# Side-chain replacements across the interface of a nanobody and a DUF3168 domain protein

The target is a DUF3168 domain-containing protein from *Parabacteroides*, and the binder is a nanobody; residues are numbered sequentially along each chain.

Target sequence: MADQFDIVDIVFDAVEPASTGFILYKDRSADGETKNHITVRMLPLNETEVVNKGTVNINVFVKNQSNGMPDRQLMKGTVRNIKSALRNIKHPFGMYWKSRIVWSESLGEAKEGFDCTNIRFEVITEID

Starting nanobody, the first parent sequence: EVQLVESGGGLVQAGGSLRLSCVASGINANLKWPAWYRQPPGNERDWVATIFRDRTIYADSVKGRFTVSRDNAKNTLYLQMNSLEPEDTATYYCWDWYRNIWGQGTLVTVSS

Folding the sequences together gives this model.
């Protein structure tokens, strides 16, 4: 049923159509990536977390414009589309799926040459 | 655009069998995590079975009686329904999770 790998795959596949033109990675990007990209990463469980809960970071990287300034219009549109897709996820087996966007936070130029935004997404779902 | 069309429904006696088909047509009509749902008369749509990656997952009420399968070359999803009971009477729909699109449905009636 749904474990942490299924949760990552569900989120990844939901984000993909909302981010046309972006390269999507699970966990981390390839070394030397220079194009617009997104990483989808499940946070490690800690000793106090319940088995049915997943926390996913979706990091959006938009290449800076030729003058070095961030492309805020592309970032804004992409983040909004991703948030809409995340809110509309349906469980693939018709089971319980409750989720929320915990935050959406600008990280500035956390990766050289890119404007960066972190979206934190929490899911409570049934595990078979 | 992708369209789903179900077929194979009909009237069958309790204990009998039916095989449903769902054909996906259109550009890039590959189904992702396709599923069968059913809607009993006067009730909400209930999940029946999903092909999820390399696994087949079934609702408890149909385990051991129903088998979901697919033929990727034909873009077709199947539901083999055995040991049918009157409680299986419903309109059966196929669903593509990736596009969130539904077929028109095919009616299955199981008489006692």
């Amino acid at each position: 049923m749904a474990d942490q790998f299924d949760i990552v795959d569900i989120v990844f596949d939901a984000v993909e159509p909302a981010s046309t033109g972006f390269i999507l990675y699970k966990d981390r990007s390839a070394d030397g990536e220079t194009k617009n990209h997104i990483t989808v990463r499940m946070l490690p469980l800690n000793e106090t977390e319940v088995v049915n809960k997943g926390t996913v970071n979706i990091n959006v990287f938009v290449k800076n414009q030729s003058n070095g300034m961030p492309d805020r219009q592309l970032m804004k549109g992409t983040v909004r589309n991703i948030k809409s897709a995340l809110r509309n996820i349906k469980h693939p087996f018709g089971m319980y799926w409750k989720s929320r966007i915990v935050w959406s936070e600008s990280l500035g130029e956390a990766k050289e040459g890119f404007d960066c935004t972190n979206i934190r997404f929490e899911v409570i779902t049934e595990i078979d | 655009e992708v369209q789903l069309v179900e077929s194979g429904g009909g009237l069958v006696q309790a204990g009998g069998s039916l095989r449903l088909s769902c054909v996906a047509s259109g550009i890039n009509a590959n189904l992702k995590w396709p599923a069968w749902y059913r809607q009993p008369p006067g009730n909400e749509r209930d999940w029946v079975a999903t092909i999820f990656r390399d696994r087949t997952i079934y609702a408890d009420s149909v385990k051991g009686r129903f088998t979901v399968s697919r033929d990727n070359a034909k873009n077709t999803l199947y539901l083999q329904m055995n040991s049918l009971e009157p409680e299986d009477t419903a309109t059966y729909y196929c669903w593509d999770w990736y596009r969130n699109i539904w077929g028109q449905g095919t009616l299955v009636t199981v008489s006692s």

All structures and binding effects described here are computational predictions, and no experimental measurement informs them.

## Trp97 and Asn100 in CDR3

Carrying W97Y, the binder is predicted to bind far worse than the parent sequence. In the parent, Trp97 of CDR3 lies against the target's Asp13, Ala14 and Pro92, and its side chain hydrogen-bonds to the backbone of the target's Lys90. Tyr97 is also aromatic, but the model finds no dependable placement for it. The smaller ring probably fills less of the space that tryptophan occupies. The replacement is dropped, and the parent sequence stays as it is.

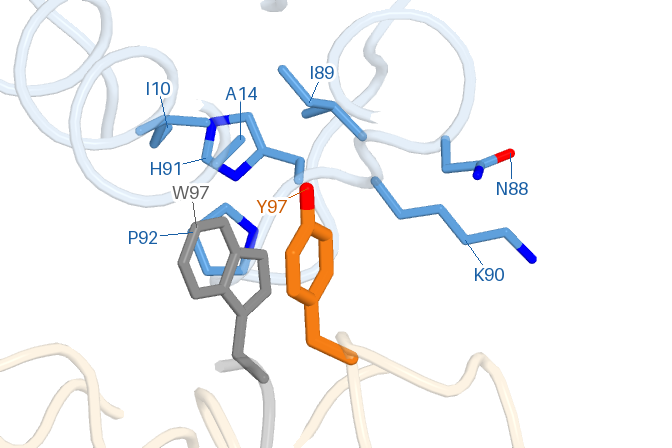
Close-up of W97Y, with the old side chain in gray, the new one in orange and target residues including Ala14, Lys90 and Pro92 in blue. The close-ups each come from a single predicted structure, whose polar contacts are dashed; the text follows the consensus of the predictions, so the two can differ.

Upon N100Y, the complex with the target is predicted to form far less readily. Asn100, also in CDR3, rests against the target's Lys90 in the parent. The position of Tyr100 is not predicted with confidence, so its new contacts cannot be read. One plausible reason is bulk: tyrosine is much larger than asparagine and may not fit where the smaller polar side chain does. Asn100 is retained.

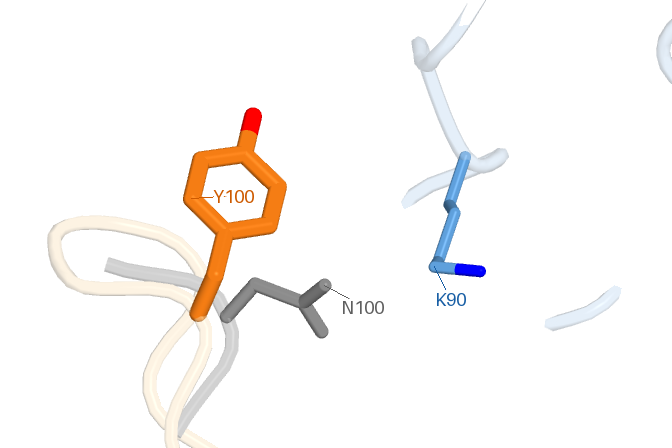
Close-up of N100Y laid onto the parent's pose, with the target's Lys90.

## Thr50 in CDR2

The T50I substitution is predicted to reduce affinity for the target greatly. Thr50 of CDR2 does two things in the parent: its side chain hydrogen-bonds to the backbone of the target's Pro92, and it touches the target's Phe93. Isoleucine is similar in size but has no hydroxyl group, so it cannot replace that hydrogen bond, which is the likely source of the loss. The model gives no trustworthy position for Ile50, and threonine remains in the parent.

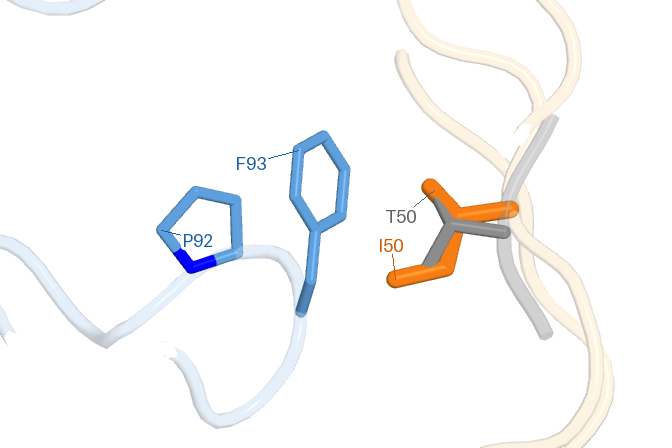
Close-up of T50I, with the target's Pro92 and Phe93.

T50M likely makes the binder, relative to the parent sequence, a much looser one, according to the predictions. The residue replaced is the same Thr50, with the same hydrogen bond to the backbone of Pro92 and the same contact with Phe93. Methionine is longer and more flexible than isoleucine, yet it too lacks a hydroxyl group, and the same inference applies. Its placement is again uncertain. The parent sequence does not change.

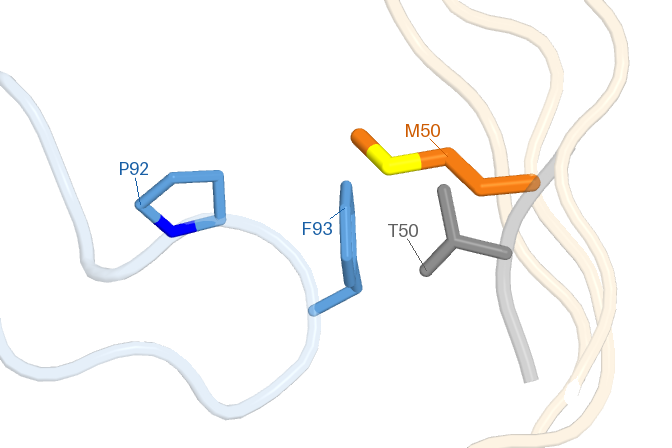
Close-up of T50M, with the target's Pro92 and Phe93.

## Positions 32 and 53, near the target's helical aspartates

The effect of K32H on binding is predicted to be positive. Lys32, in CDR1, lies along the target's helical Asp13 and forms a salt bridge with it. His32 gives up that salt bridge and the packing, and makes a hydrogen bond to Asp13 instead. A polar link to the acidic residue therefore survives, although the contacts alone do not show why the exchange should be an improvement. K32H is carried forward into a new parent sequence.

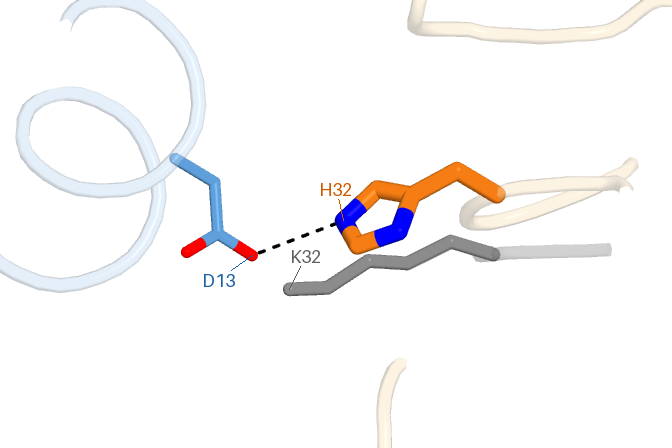
Close-up of K32H, with the target's Asp13.

With this parent as the baseline, R53N and N100E together are predicted to lower affinity for the target by a large margin. Arg53, in CDR2, packs on the target's Asp9 and forms salt bridges with Asp9 and Asp13, while sitting near the like-charged Lys26. Asn100 still rests against Lys90. Neither new side chain is confidently placed. Asparagine at 53 carries no charge to pair with the aspartates, which may contribute, but the two replacements were made together and their effects cannot be separated. Both are discarded.

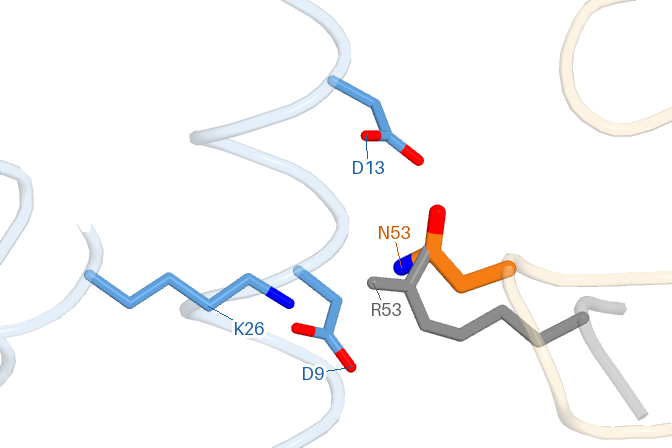
Close-up of R53N, with the target's Asp9, Asp13 and Lys26.

## CDR2 from position 53 to 57, and Tyr98 in CDR3

Carrying T56I and Y98A, the binder is predicted to bind better than the parent sequence. Thr56, in CDR2, has no steady contact with the target, and neither does the isoleucine that replaces it. Tyr98, in CDR3, packs on the target's Pro17, and Ala98 loses that contact without gaining another. The gain is thus not explained by the contacts, and nothing here shows which of the two replacements is responsible. Both join K32H in the parent sequence.

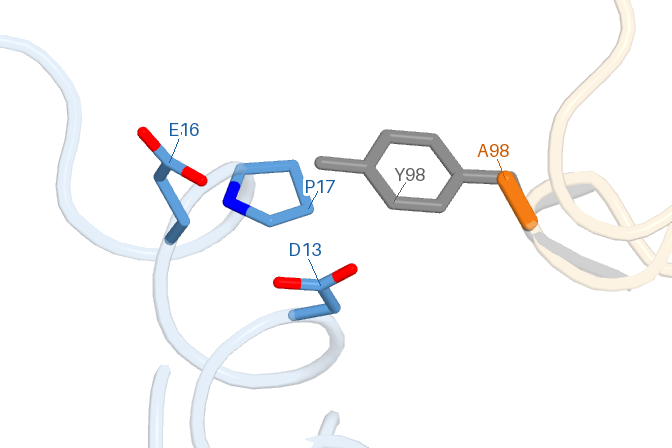
Close-up of Y98A, with the target's Asp13, Glu16 and Pro17.

Upon I57K, the complex with the target is predicted to form far less readily. Ile57, near the end of CDR2, packs on the target's Phe93, a contact between two nonpolar side chains. Lysine brings a positive charge to this position, and a charged group is probably a poor substitute for a greasy one beside Phe93. Where Lys57 would settle is unclear from the model. Isoleucine is kept.

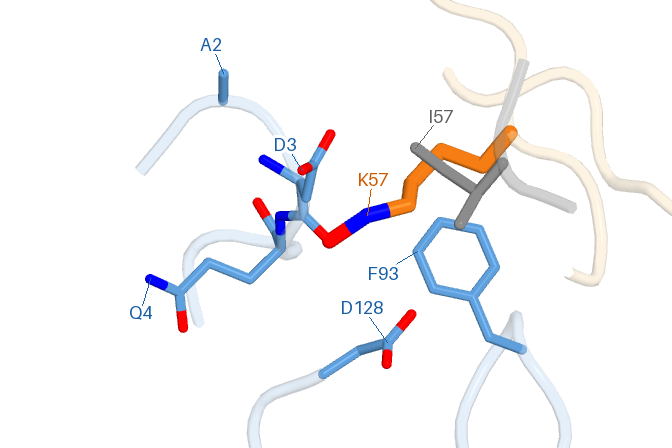
Close-up of I57K, with target residues including Asp3, Gln4, Phe93 and Asp128.

The R53E substitution is predicted to enhance affinity for the target. In the current parent, Arg53 packs on Asp9 and forms a salt bridge with it, with the target's Lys26 close by as a like charge. Glu53 abandons the contacts with Asp9 and instead sits near Asp13, whose charge has the same sign. On simple electrostatic grounds this looks unfavorable. Relief from the neighboring Lys26 might offset part of the cost, but the contacts do not account for the gain. R53E is nevertheless adopted, and the parent now carries K32H, T56I, Y98A and R53E.

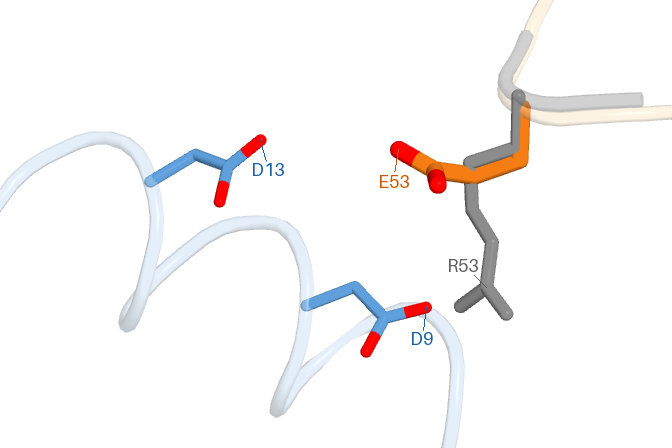
Close-up of R53E, with the target's Asp9 and Asp13.

## Trp97, Asn100 and Trp95, with Arg55 of CDR2

W97R likely makes the binder, relative to the parent sequence, a far looser one in the computed ranking. Trp97 has kept its role through the earlier changes: it packs on Asp13, Ala14 and Pro92, and its side chain hydrogen-bonds to the backbone of Lys90. Arginine is long and polar but, like the tyrosine tried earlier, lacks tryptophan's broad double ring, and that shared deficit is a reasonable explanation. Arg97 has no reliable predicted position. The tryptophan stays.

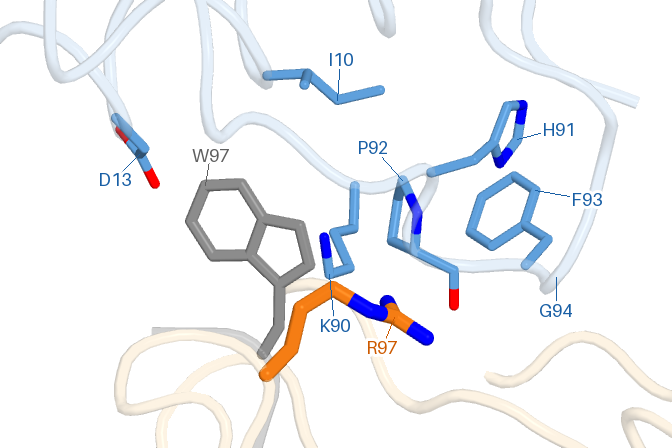
Close-up of W97R laid onto the parent's pose, with target residues including Asp13, Lys90 and Pro92.

The effect of R55D and N100D, made together, is predicted to be strongly negative. Arg55, in CDR2, forms a salt bridge with the target's Asp6, and Asn100 packs on Lys90. Aspartate at 55 would set a negative charge where a positive one had paired with Asp6, a likely source of repulsion. However, neither new side chain is placed with confidence, and the share owed to N100D is unknown. The parent sequence keeps Arg55 and Asn100.

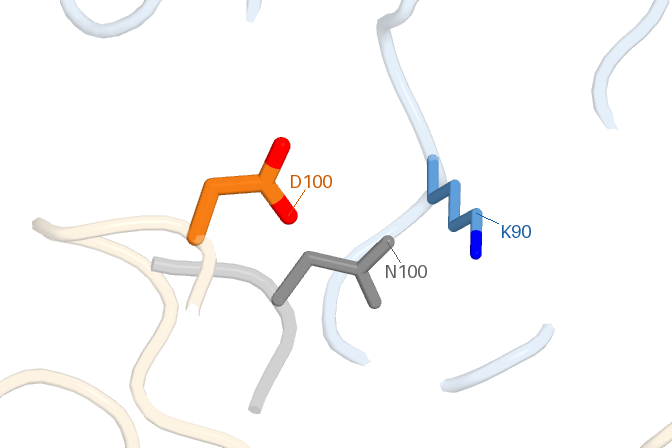
Close-up of N100D, with the target's Lys90.

With the parent sequence as the baseline, W95V is predicted to lower affinity for the target by a large margin. Trp95, in CDR3, packs on the target's Lys90 and, in this parent, on Pro92 as well. Valine is nonpolar too, but far smaller and not aromatic, so it probably cannot cover the same surface. The model leaves its position unresolved. Trp95 is retained.

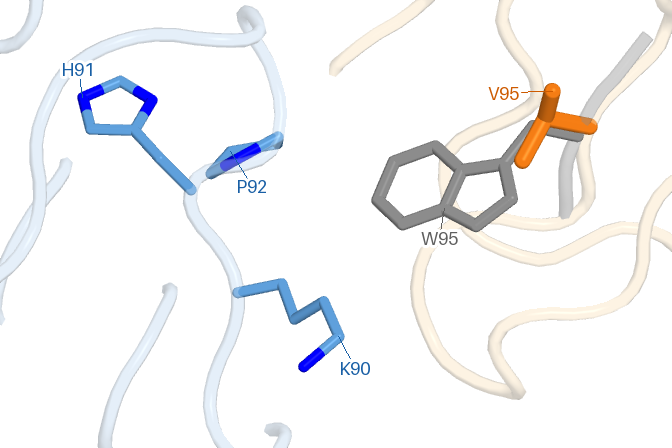
Close-up of W95V laid onto the parent's pose, with the target's Lys90, His91 and Pro92.

## Trp33 of CDR1 and Thr50 of CDR2

Carrying W33L and T50W, the binder is predicted to bind far worse than the parent sequence. Trp33, in CDR1, packs on the target's Ile10, Asp13 and Pro92, bridging helix and loop. Thr50 hydrogen-bonds through its side chain to the backbone of Pro92 and packs on Pro92 and Phe93. The pair shrinks one side chain and greatly enlarges the other, which may disturb the fit at both places. Neither residue has a dependable pose, and the damage cannot be assigned to one of them. Both replacements are rejected.

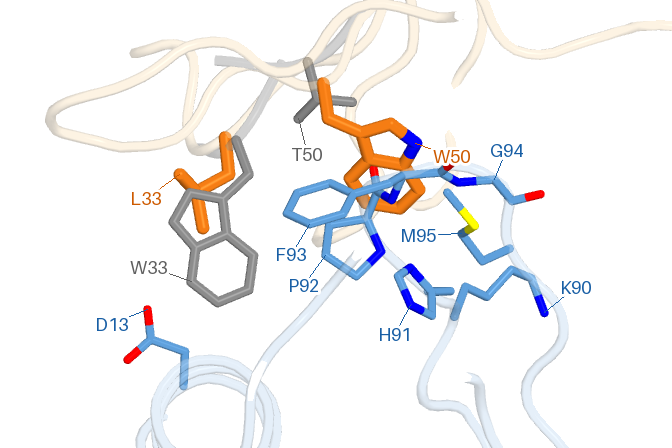
Close-up of W33L and T50W laid onto the parent's pose, with target residues including Asp13, Pro92 and Phe93.

Upon T50L, the complex with the target is predicted to form far less readily. This variant changes Thr50 alone, with its hydrogen bond to the backbone of Pro92 and its packing on Pro92 and Phe93. Leucine, like isoleucine and methionine before it, is nonpolar and cannot supply the hydrogen bond, so the same inference holds. Its position is likewise uncertain. Threonine remains.

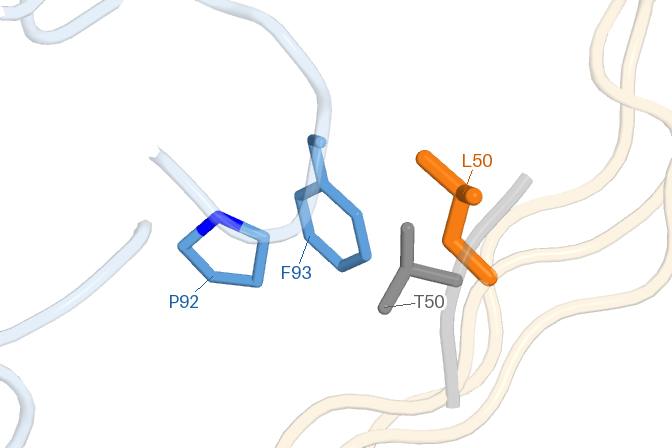
Close-up of T50L, with the target's Pro92 and Phe93.

## Phe52 and Ile57 in CDR2

The F52M substitution is predicted to reduce affinity for the target greatly. Phe52 reaches across both parts of the site, packing on Asp6 and Ile10 of the helices and on Pro92 and Phe93 of the loop. Met52 keeps only the contact with Phe93. Elsewhere, the binder's Trp97 gains a contact with Ile10, which evidently does not compensate. The loss of the flat aromatic ring is the probable cause. Phe52 is kept.

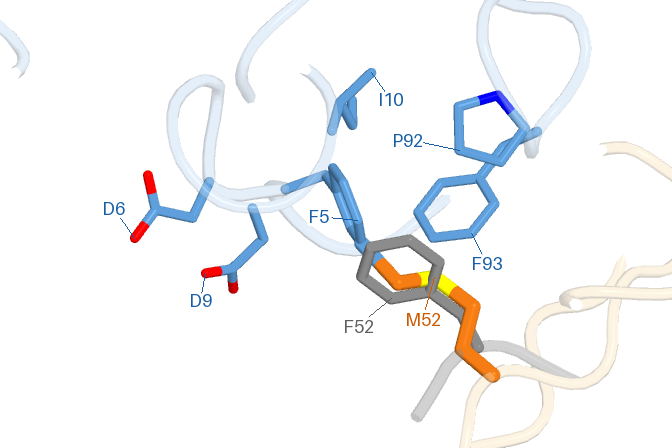
Close-up of F52M, with target residues including Asp6, Ile10, Pro92 and Phe93.

F52I and I57Y together likely make the binder, relative to the parent sequence, a far looser one, again as a prediction. Phe52 has the broad contacts just described, and Ile57 packs on Phe93. Isoleucine at 52 lacks an aromatic ring, as methionine does, which may explain part of the result. Tyrosine at 57 adds bulk and a polar group, but its own effect is not isolated, and neither side chain is confidently placed. The parent sequence stands.

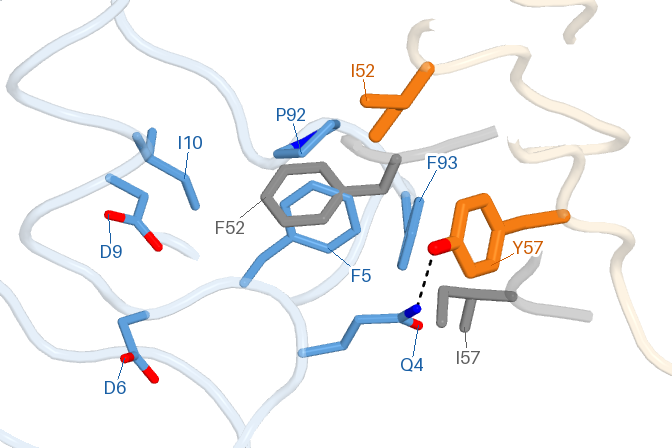
Close-up of F52I and I57Y, with target residues including Asp6, Ile10, Pro92 and Phe93.

## What this target wants from a binder

The best design overall is the parent carrying K32H, T56I, Y98A and R53E, which is predicted to bind far better than the starting nanobody.

Final sequence: EVQLVESGGGLVQAGGSLRLSCVASGINANLHWPAWYRQPPGNERDWVATIFEDRIIYADSVKGRFTVSRDNAKNTLYLQMNSLEPEDTATYYCWDWARNIWGQGTLVTVSS

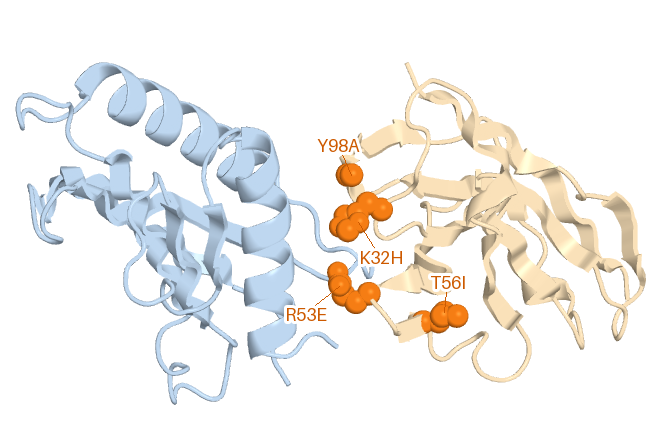
The whole final complex, with the target in pale blue, the binder in pale orange and the side chains that differ from the start as orange spheres.

The predictions favor a binder that lays large aromatic side chains over the target's loop from Lys90 to Gly94 and the neighboring helical residues. Trp97 and Trp95 in CDR3 and Phe52 in CDR2 carry much of this surface, and each smaller or non-aromatic side chain tried there is predicted to cost a great deal. Trp33 appears to belong to the same group, though it was changed only together with Thr50.

Position 50 calls for a small side chain that can hydrogen-bond to the backbone of Pro92; isoleucine, methionine and leucine all fail there in the predictions. Position 57 favors a nonpolar residue against Phe93 over lysine, while tyrosine there remains untested alone. At position 100, asparagine is preferred to tyrosine, and the acidic replacements appeared only in combinations that fared badly.

Near the helical aspartates, charge is a less simple guide. Histidine at 32 is favored over lysine, and glutamate at 53 over arginine, even though both changes give up salt bridges. It seems prudent to keep Arg55 opposite Asp6, although its reversal was never tested by itself. Finally, the contact between Tyr98 and Pro17 appears dispensable, at least when T56I accompanies its loss.